# Nanobody mutations against a Spirosoma response regulator receiver protein

The starting design is a 113-residue nanobody (VHH) that sits across helices and a strand of a response regulator receiver protein from Spirosoma, using all three CDRs and some framework. All structures and effects on binding described here are computed predictions, not bench measurements.

Target: MYMDTRTERGLVIFIATDSDDEFYFYRQAFADVCPVAILYFFTRKGDLLDALKQDIYPKPALIVMDWNMAARKGYVVLSWLAQSPVWQVIPVVIMTDAHKPVDEVKCAQLGYELVLPKEPSYTKQLKQLRGLVRAFM

Starting design: DVQLQASGGGSVQAGGSLRLSCVASQNLSYNSQLGWYRQVPGSQRERVALIYRRFIGYAGSVEGRFTISRDNAKNSIYLQMNNLKPEDSAVYYCRALSGDEYWGQGTQVTVSS

Numbering is sequential along each chain rather than by an antibody scheme. In CDR1, Q33 hydrogen-bonds to the backbone of target E113. In CDR2, Y52 and F55 cover a hydrophobic patch formed by target L114, L116, G131, L132 and F136, while R54 hydrogen-bonds to the backbone of target A135. In CDR3, R95 makes a salt bridge with target E104, and L97 and E101 rest on target V105. Framework E63 pairs with target K127. Each design below mutates the binder, starting from the running best.

Design 1. Q33Y, Y52M and E101W together rank far worse than the start. They replace the glutamine at target E113, the ring against target L114 and F136, and the glutamate at target V105. The nanobody can no longer be placed reliably, and no single mutation can be blamed.

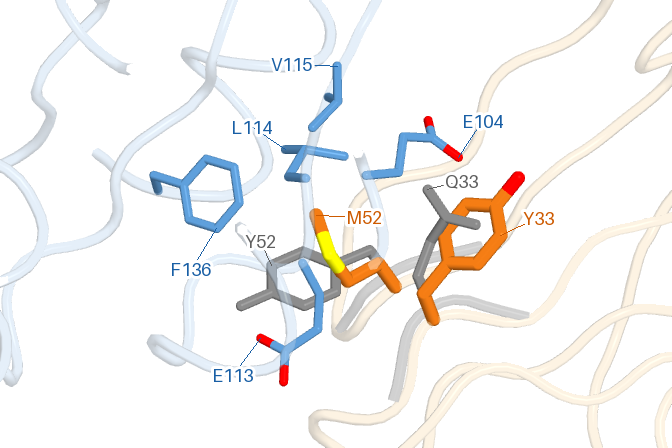
Y52M and Q33Y overlaid on the earlier pose near target E113, L114 and F136, with old side chains gray, new ones orange and target residues blue. These views use one predicted model apiece and draw its polar contacts as dashes; the description keeps to bonds found in a majority of the models.

Design 2. Q33S leaves predicted affinity about the same. The smaller serine still lies against target E113 and bonds to its backbone. Elsewhere, binder R47 bonds to the backbone of target V115, and binder R53 and L97 meet target F136 and E113, respectively. These additions bring no clear benefit, and the start remains the running best.

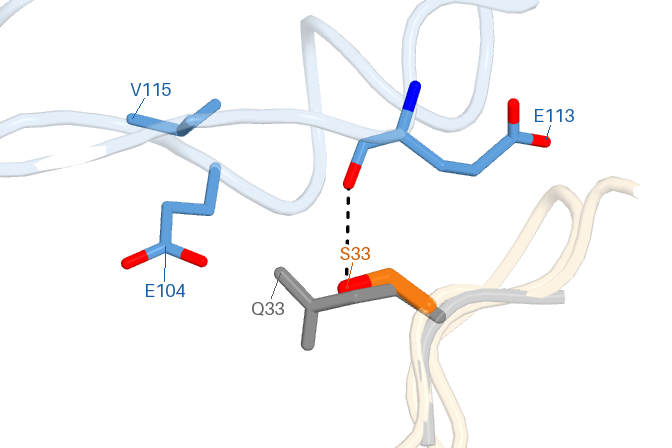
Q33S beside target E104, E113 and V115.

Design 3. L50E is strongly disfavored by the calculation. This CDR2 leucine only grazes target L114 and L116, yet the glutamate variant has no dependable pose. A charge at the edge of the hydrophobic patch is probably costly to bury.

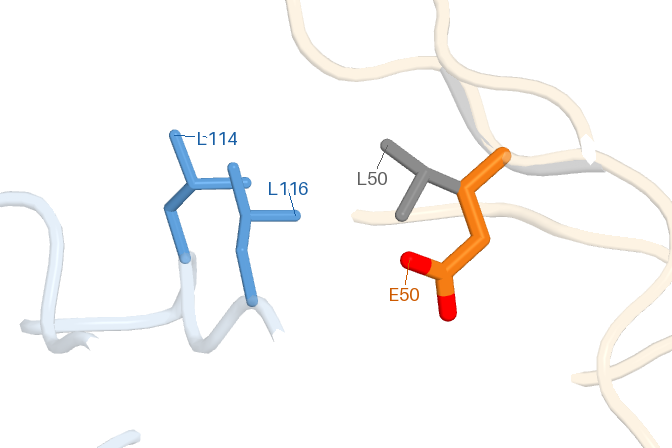
L50E overlaid on the earlier pose near target L114 and L116.

Design 4. With Y52R, predicted affinity decreases sharply. The tyrosine lies against target E113, L114 and F136, whereas with arginine the binding mode is uncertain. Despite the nearby glutamate, a flexible, charged side chain seems a poor substitute for a ring on this largely nonpolar surface.

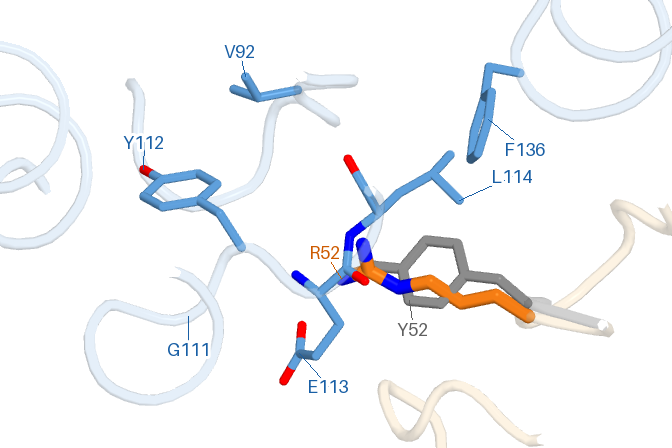
Y52R overlaid on the earlier pose near target E113, L114 and F136.

Design 5. R53P ranks far worse. The CDR2 arginine only brushes target F136, so lost contact hardly explains why the complex becomes poorly defined. Proline restricts the backbone and lacks an amide hydrogen, which may distort the loop carrying binder Y52 and F55.

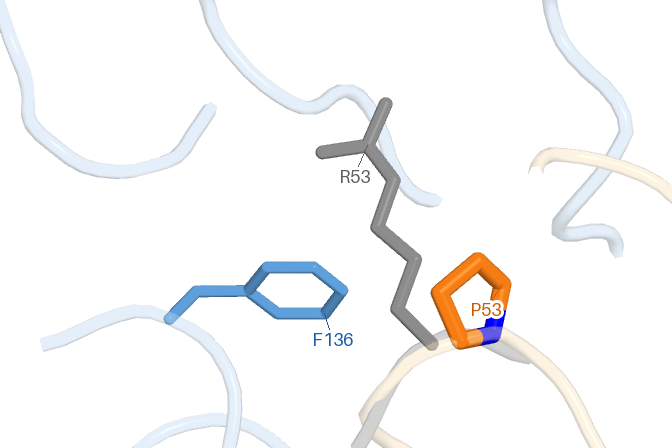
R53P beside target F136.

Design 6. F55G is expected to give a much weaker binder. The phenylalanine nestles against target L116, G131, L132 and F136, and without it no convincing pose emerges. Glycine presumably leaves that patch uncovered and may also loosen CDR2.

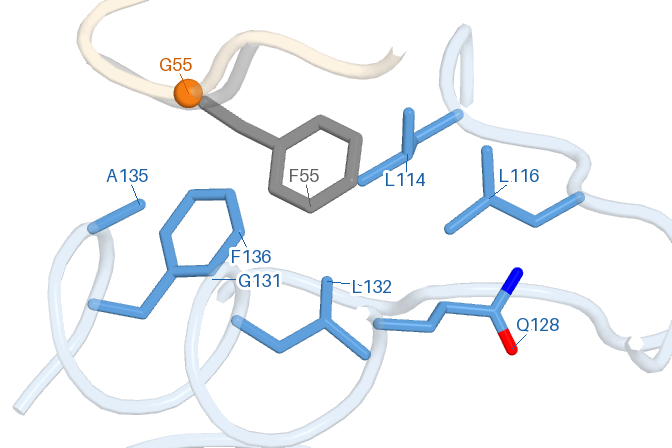
F55G overlaid on the earlier pose near target L116, G131, L132 and F136.

Design 7. L50M, R95W and G99N are heavily disfavored as a set. In the running best, binder L50 skims target L114 and L116, R95 pairs with target E104, and G99 sits lightly by target A108 and Q109. The variant's placement is unreliable. Losing the salt bridge is a plausible cause, but its effect is not isolated.

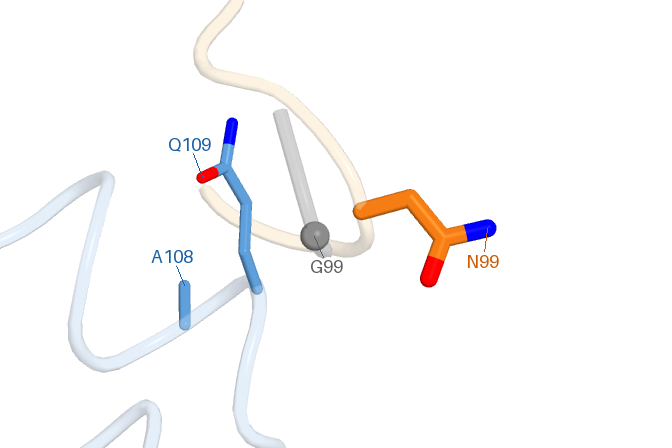
G99N overlaid on the earlier pose near target A108 and Q109.

Design 8. L97Q greatly decreases predicted affinity. The CDR3 leucine rests on target V105 and A108, a nonpolar helix face whose side chains offer an amide no hydrogen-bond partner. That mismatch may be why the glutamine variant finds no clear pose.

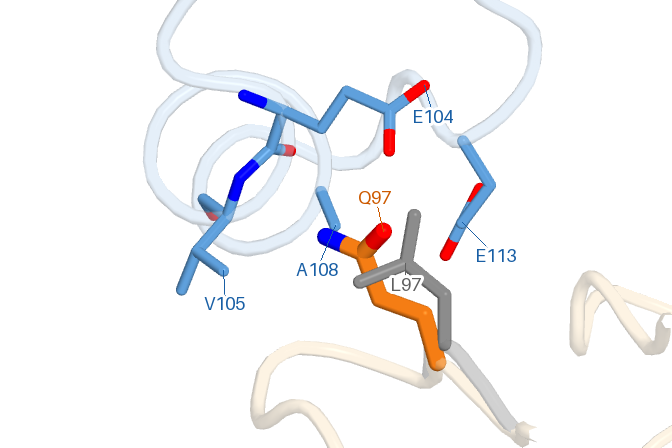
L97Q overlaid on the earlier pose near target V105 and A108.

Design 9. S32A, Q33S and Y52H rank better and become the running best. Binder position 32 makes no lasting target contact before or after, and S33 preserves the bond to the backbone of target E113. H52 keeps a ring on target L114 and F136 but gives up E113, while binder F55 slips off target F136. The contacts do not explain the gain. Since Q33S alone is neutral, the benefit likely involves one or both of its companions.

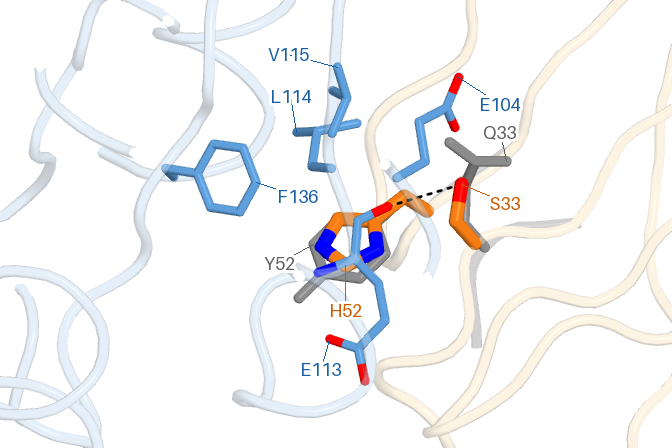
Y52H and Q33S beside target E113, L114 and F136.

Design 10. N31Y, A32P and S33G, all in CDR1, rank far below the new running best. Binder N31 only grazes target E113 and A32 has no stable partner, but S33 supplies a hydrogen bond to E113. The variant cannot be positioned with confidence, perhaps because that bond is lost or because proline and glycine reshape the loop.

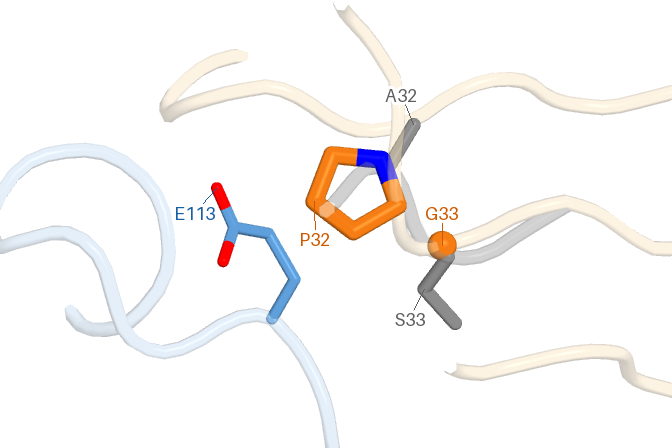
S33G and A32P overlaid on the earlier pose near target E113.

Design 11. With R53G, R54S and F55L, predicted affinity decreases. Binder G53 loses the arginine's faint contact with target P91 and F136, and S54 only brushes target A135, without the backbone hydrogen bond. L55 stays on target G131 and L132 and reaches L114 and A135, but leaves L116. Any of these CDR2 changes could contribute.

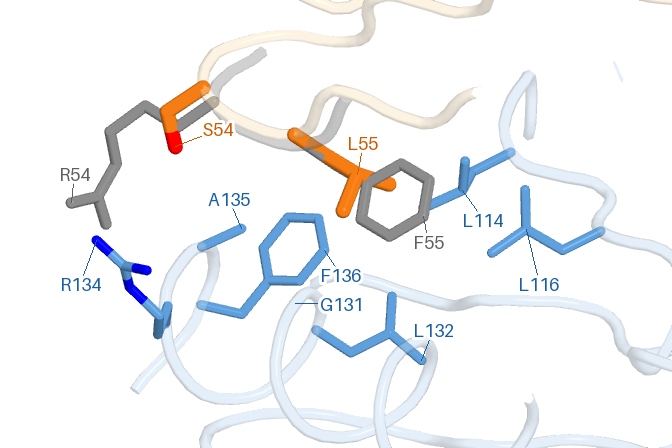
F55L and R54S beside target L114, L116, G131, L132 and A135.

Design 12. S33Q, a return to the starting residue, is strongly disfavored. Serine bonds to the backbone of target E113, as glutamine does in the starting design, yet glutamine now yields no trustworthy pose. The two are interchangeable alongside binder S32 and Y52, so the preference for serine appears to depend on A32, H52 or both.

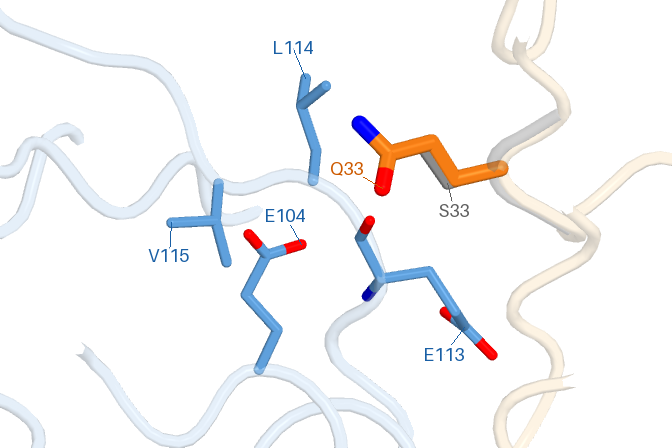
S33Q overlaid on the earlier pose near target E104, E113, L114 and V115.

Design 13. E101V is expected to bind far more weakly. The CDR3 glutamate leans on target V105, a seemingly suitable partner for valine, but the variant's pose is uncertain. That contact does not account for the result, and an effect on loop shape or charge balance is possible.

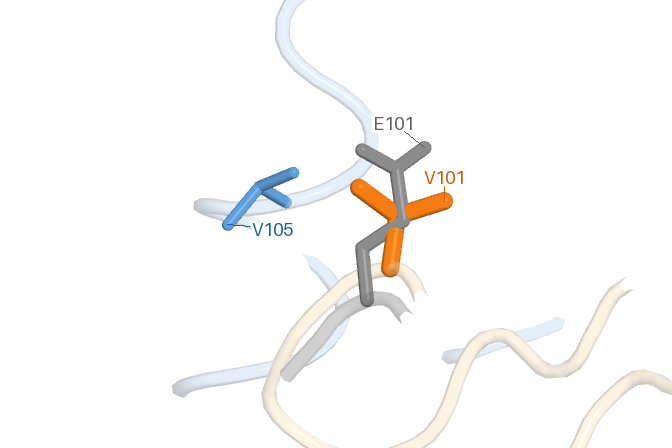
E101V beside target V105.

Design 14. G99S ranks level with the running best and is not carried forward. The glycine only skims target V105, A108, Q109 and E113. The serine's backbone hydrogen-bonds to target Q109, and binder F55 picks up target L114. A small side chain seems tolerated here, although the new bond brings no net predicted gain.

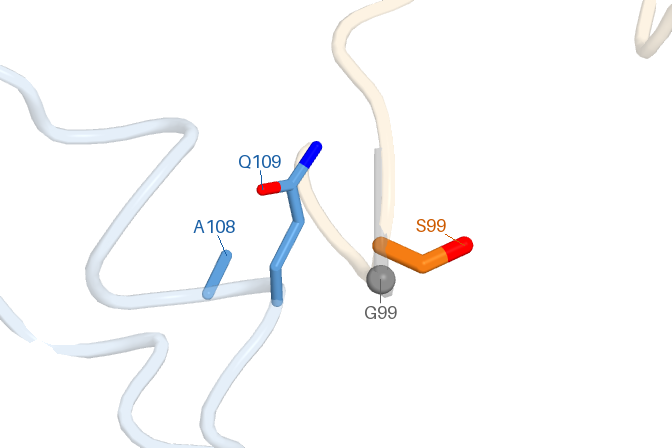
G99S beside target A108 and Q109.

Design 15. R54F, S98G and G99N sharply lower predicted affinity. Phenylalanine has no side-chain donor to replace the arginine's bond to the backbone of target A135, while binder S98 and G99 make only glancing contacts around target E113. No reliable pose remains. G99N also appears in design 7, but neither design isolates it.

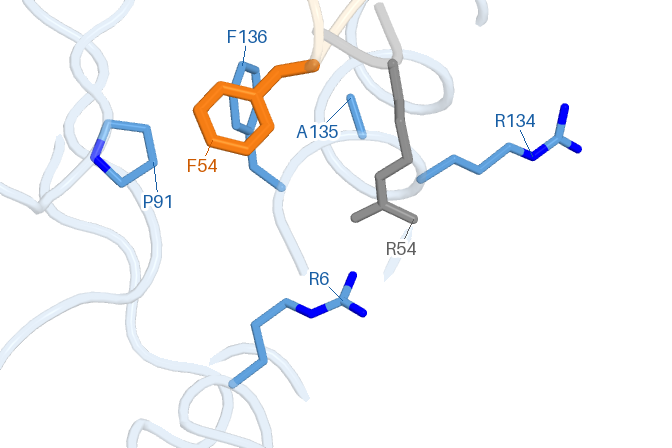
R54F overlaid on the earlier pose near target R134, A135 and F136.

Design 16. G57Y is favored by the calculation and joins the running best. The CDR2 glycine has no persistent target contact, whereas tyrosine lies against target P117. Aromatic rings pair well with proline, so this probably extends the nonpolar interface. Binder R47 also gains a salt bridge with target E104, and F55 reaches target L114.

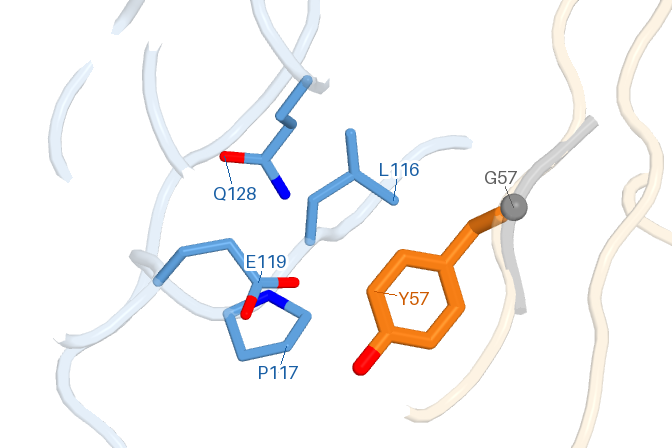
G57Y beside target L116, P117, E119 and Q128.

Design 17. N31Y, L97M and S98E rank far worse. Binder M97 touches target E104, V105, A108 and E113, as leucine does in the running best, and positions 31 and 98 still only graze target E113. Binder F55 gains target F136, but H52 loses it and Y57 leaves target P117. Those losses, or repulsion between binder E98 and target E113, may underlie the drop.

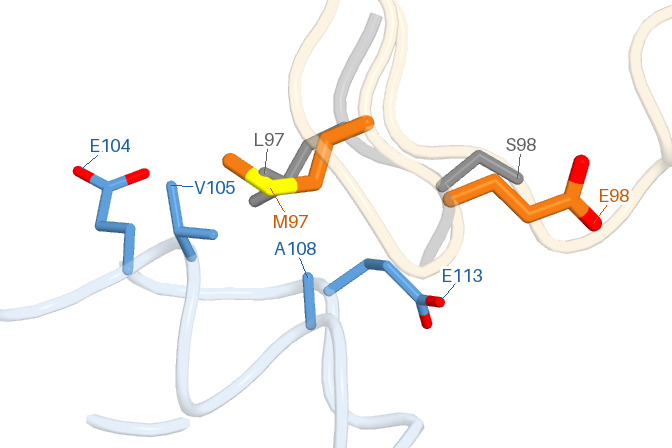
L97M and S98E beside target E104, V105, A108 and E113.

Design 18. F55L alone makes for a much weaker predicted binder. Phenylalanine spans target L114, L116, G131 and L132, and with leucine the pose becomes unreliable. Together with designs 6 and 11, this suggests that the patch prefers a broad, flat ring to a smaller side chain, even a hydrophobic one.

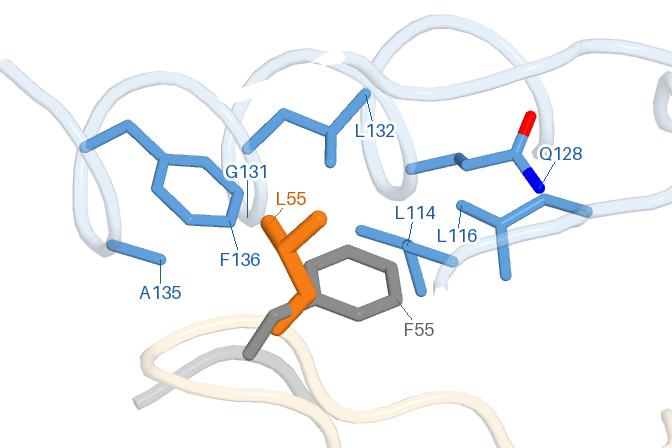
F55L overlaid on the earlier pose near target L114, L116, G131 and L132.

The overall best is design 16, which carries S32A, Q33S, Y52H and G57Y. It ranks far better than the start, and its interface is predicted with moderate confidence.

Final design: DVQLQASGGGSVQAGGSLRLSCVASQNLSYNASLGWYRQVPGSQRERVALIHRRFIYYAGSVEGRFTISRDNAKNSIYLQMNNLKPEDSAVYYCRALSGDEYWGQGTQVTVSS

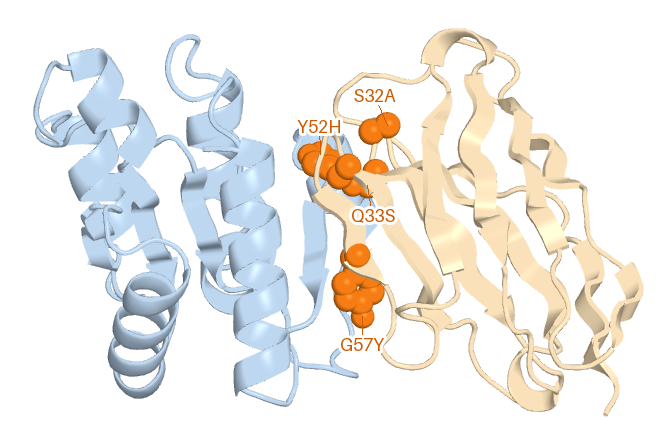
The final complex, with the target pale blue, the binder pale orange and side chains that differ from the start as orange spheres.

Against this target, the predictions favor rings in CDR2 covering the nonpolar surface: binder F55 on target L114, L116, G131 and L132, H52 on target L114 and F136, and Y57 on target P117. In CDR3 they favor a nonpolar side chain, L97, against target V105 and A108, and glutamate over valine at position 101.

Polar contacts surround this core. Binder S33, preferred to glutamine alongside A32 and H52, bonds to the backbone of target E113, a residue also reached by the backbone of binder G99. Binder R54 and R47 bond to the backbones of target A135 and V115, respectively. Salt bridges join binder R47 and R95 to target E104, and binder E63 to target K127, though none of these charged binder residues is tested alone.

The predictions disfavor glutamate at binder position 50, arginine at 52, glutamine at 97, proline at 53 and glycine or leucine at 55. The pattern they favor keeps charge off the hydrophobic surfaces, preserves loop shape and extends aromatic contact along the edge of the interface.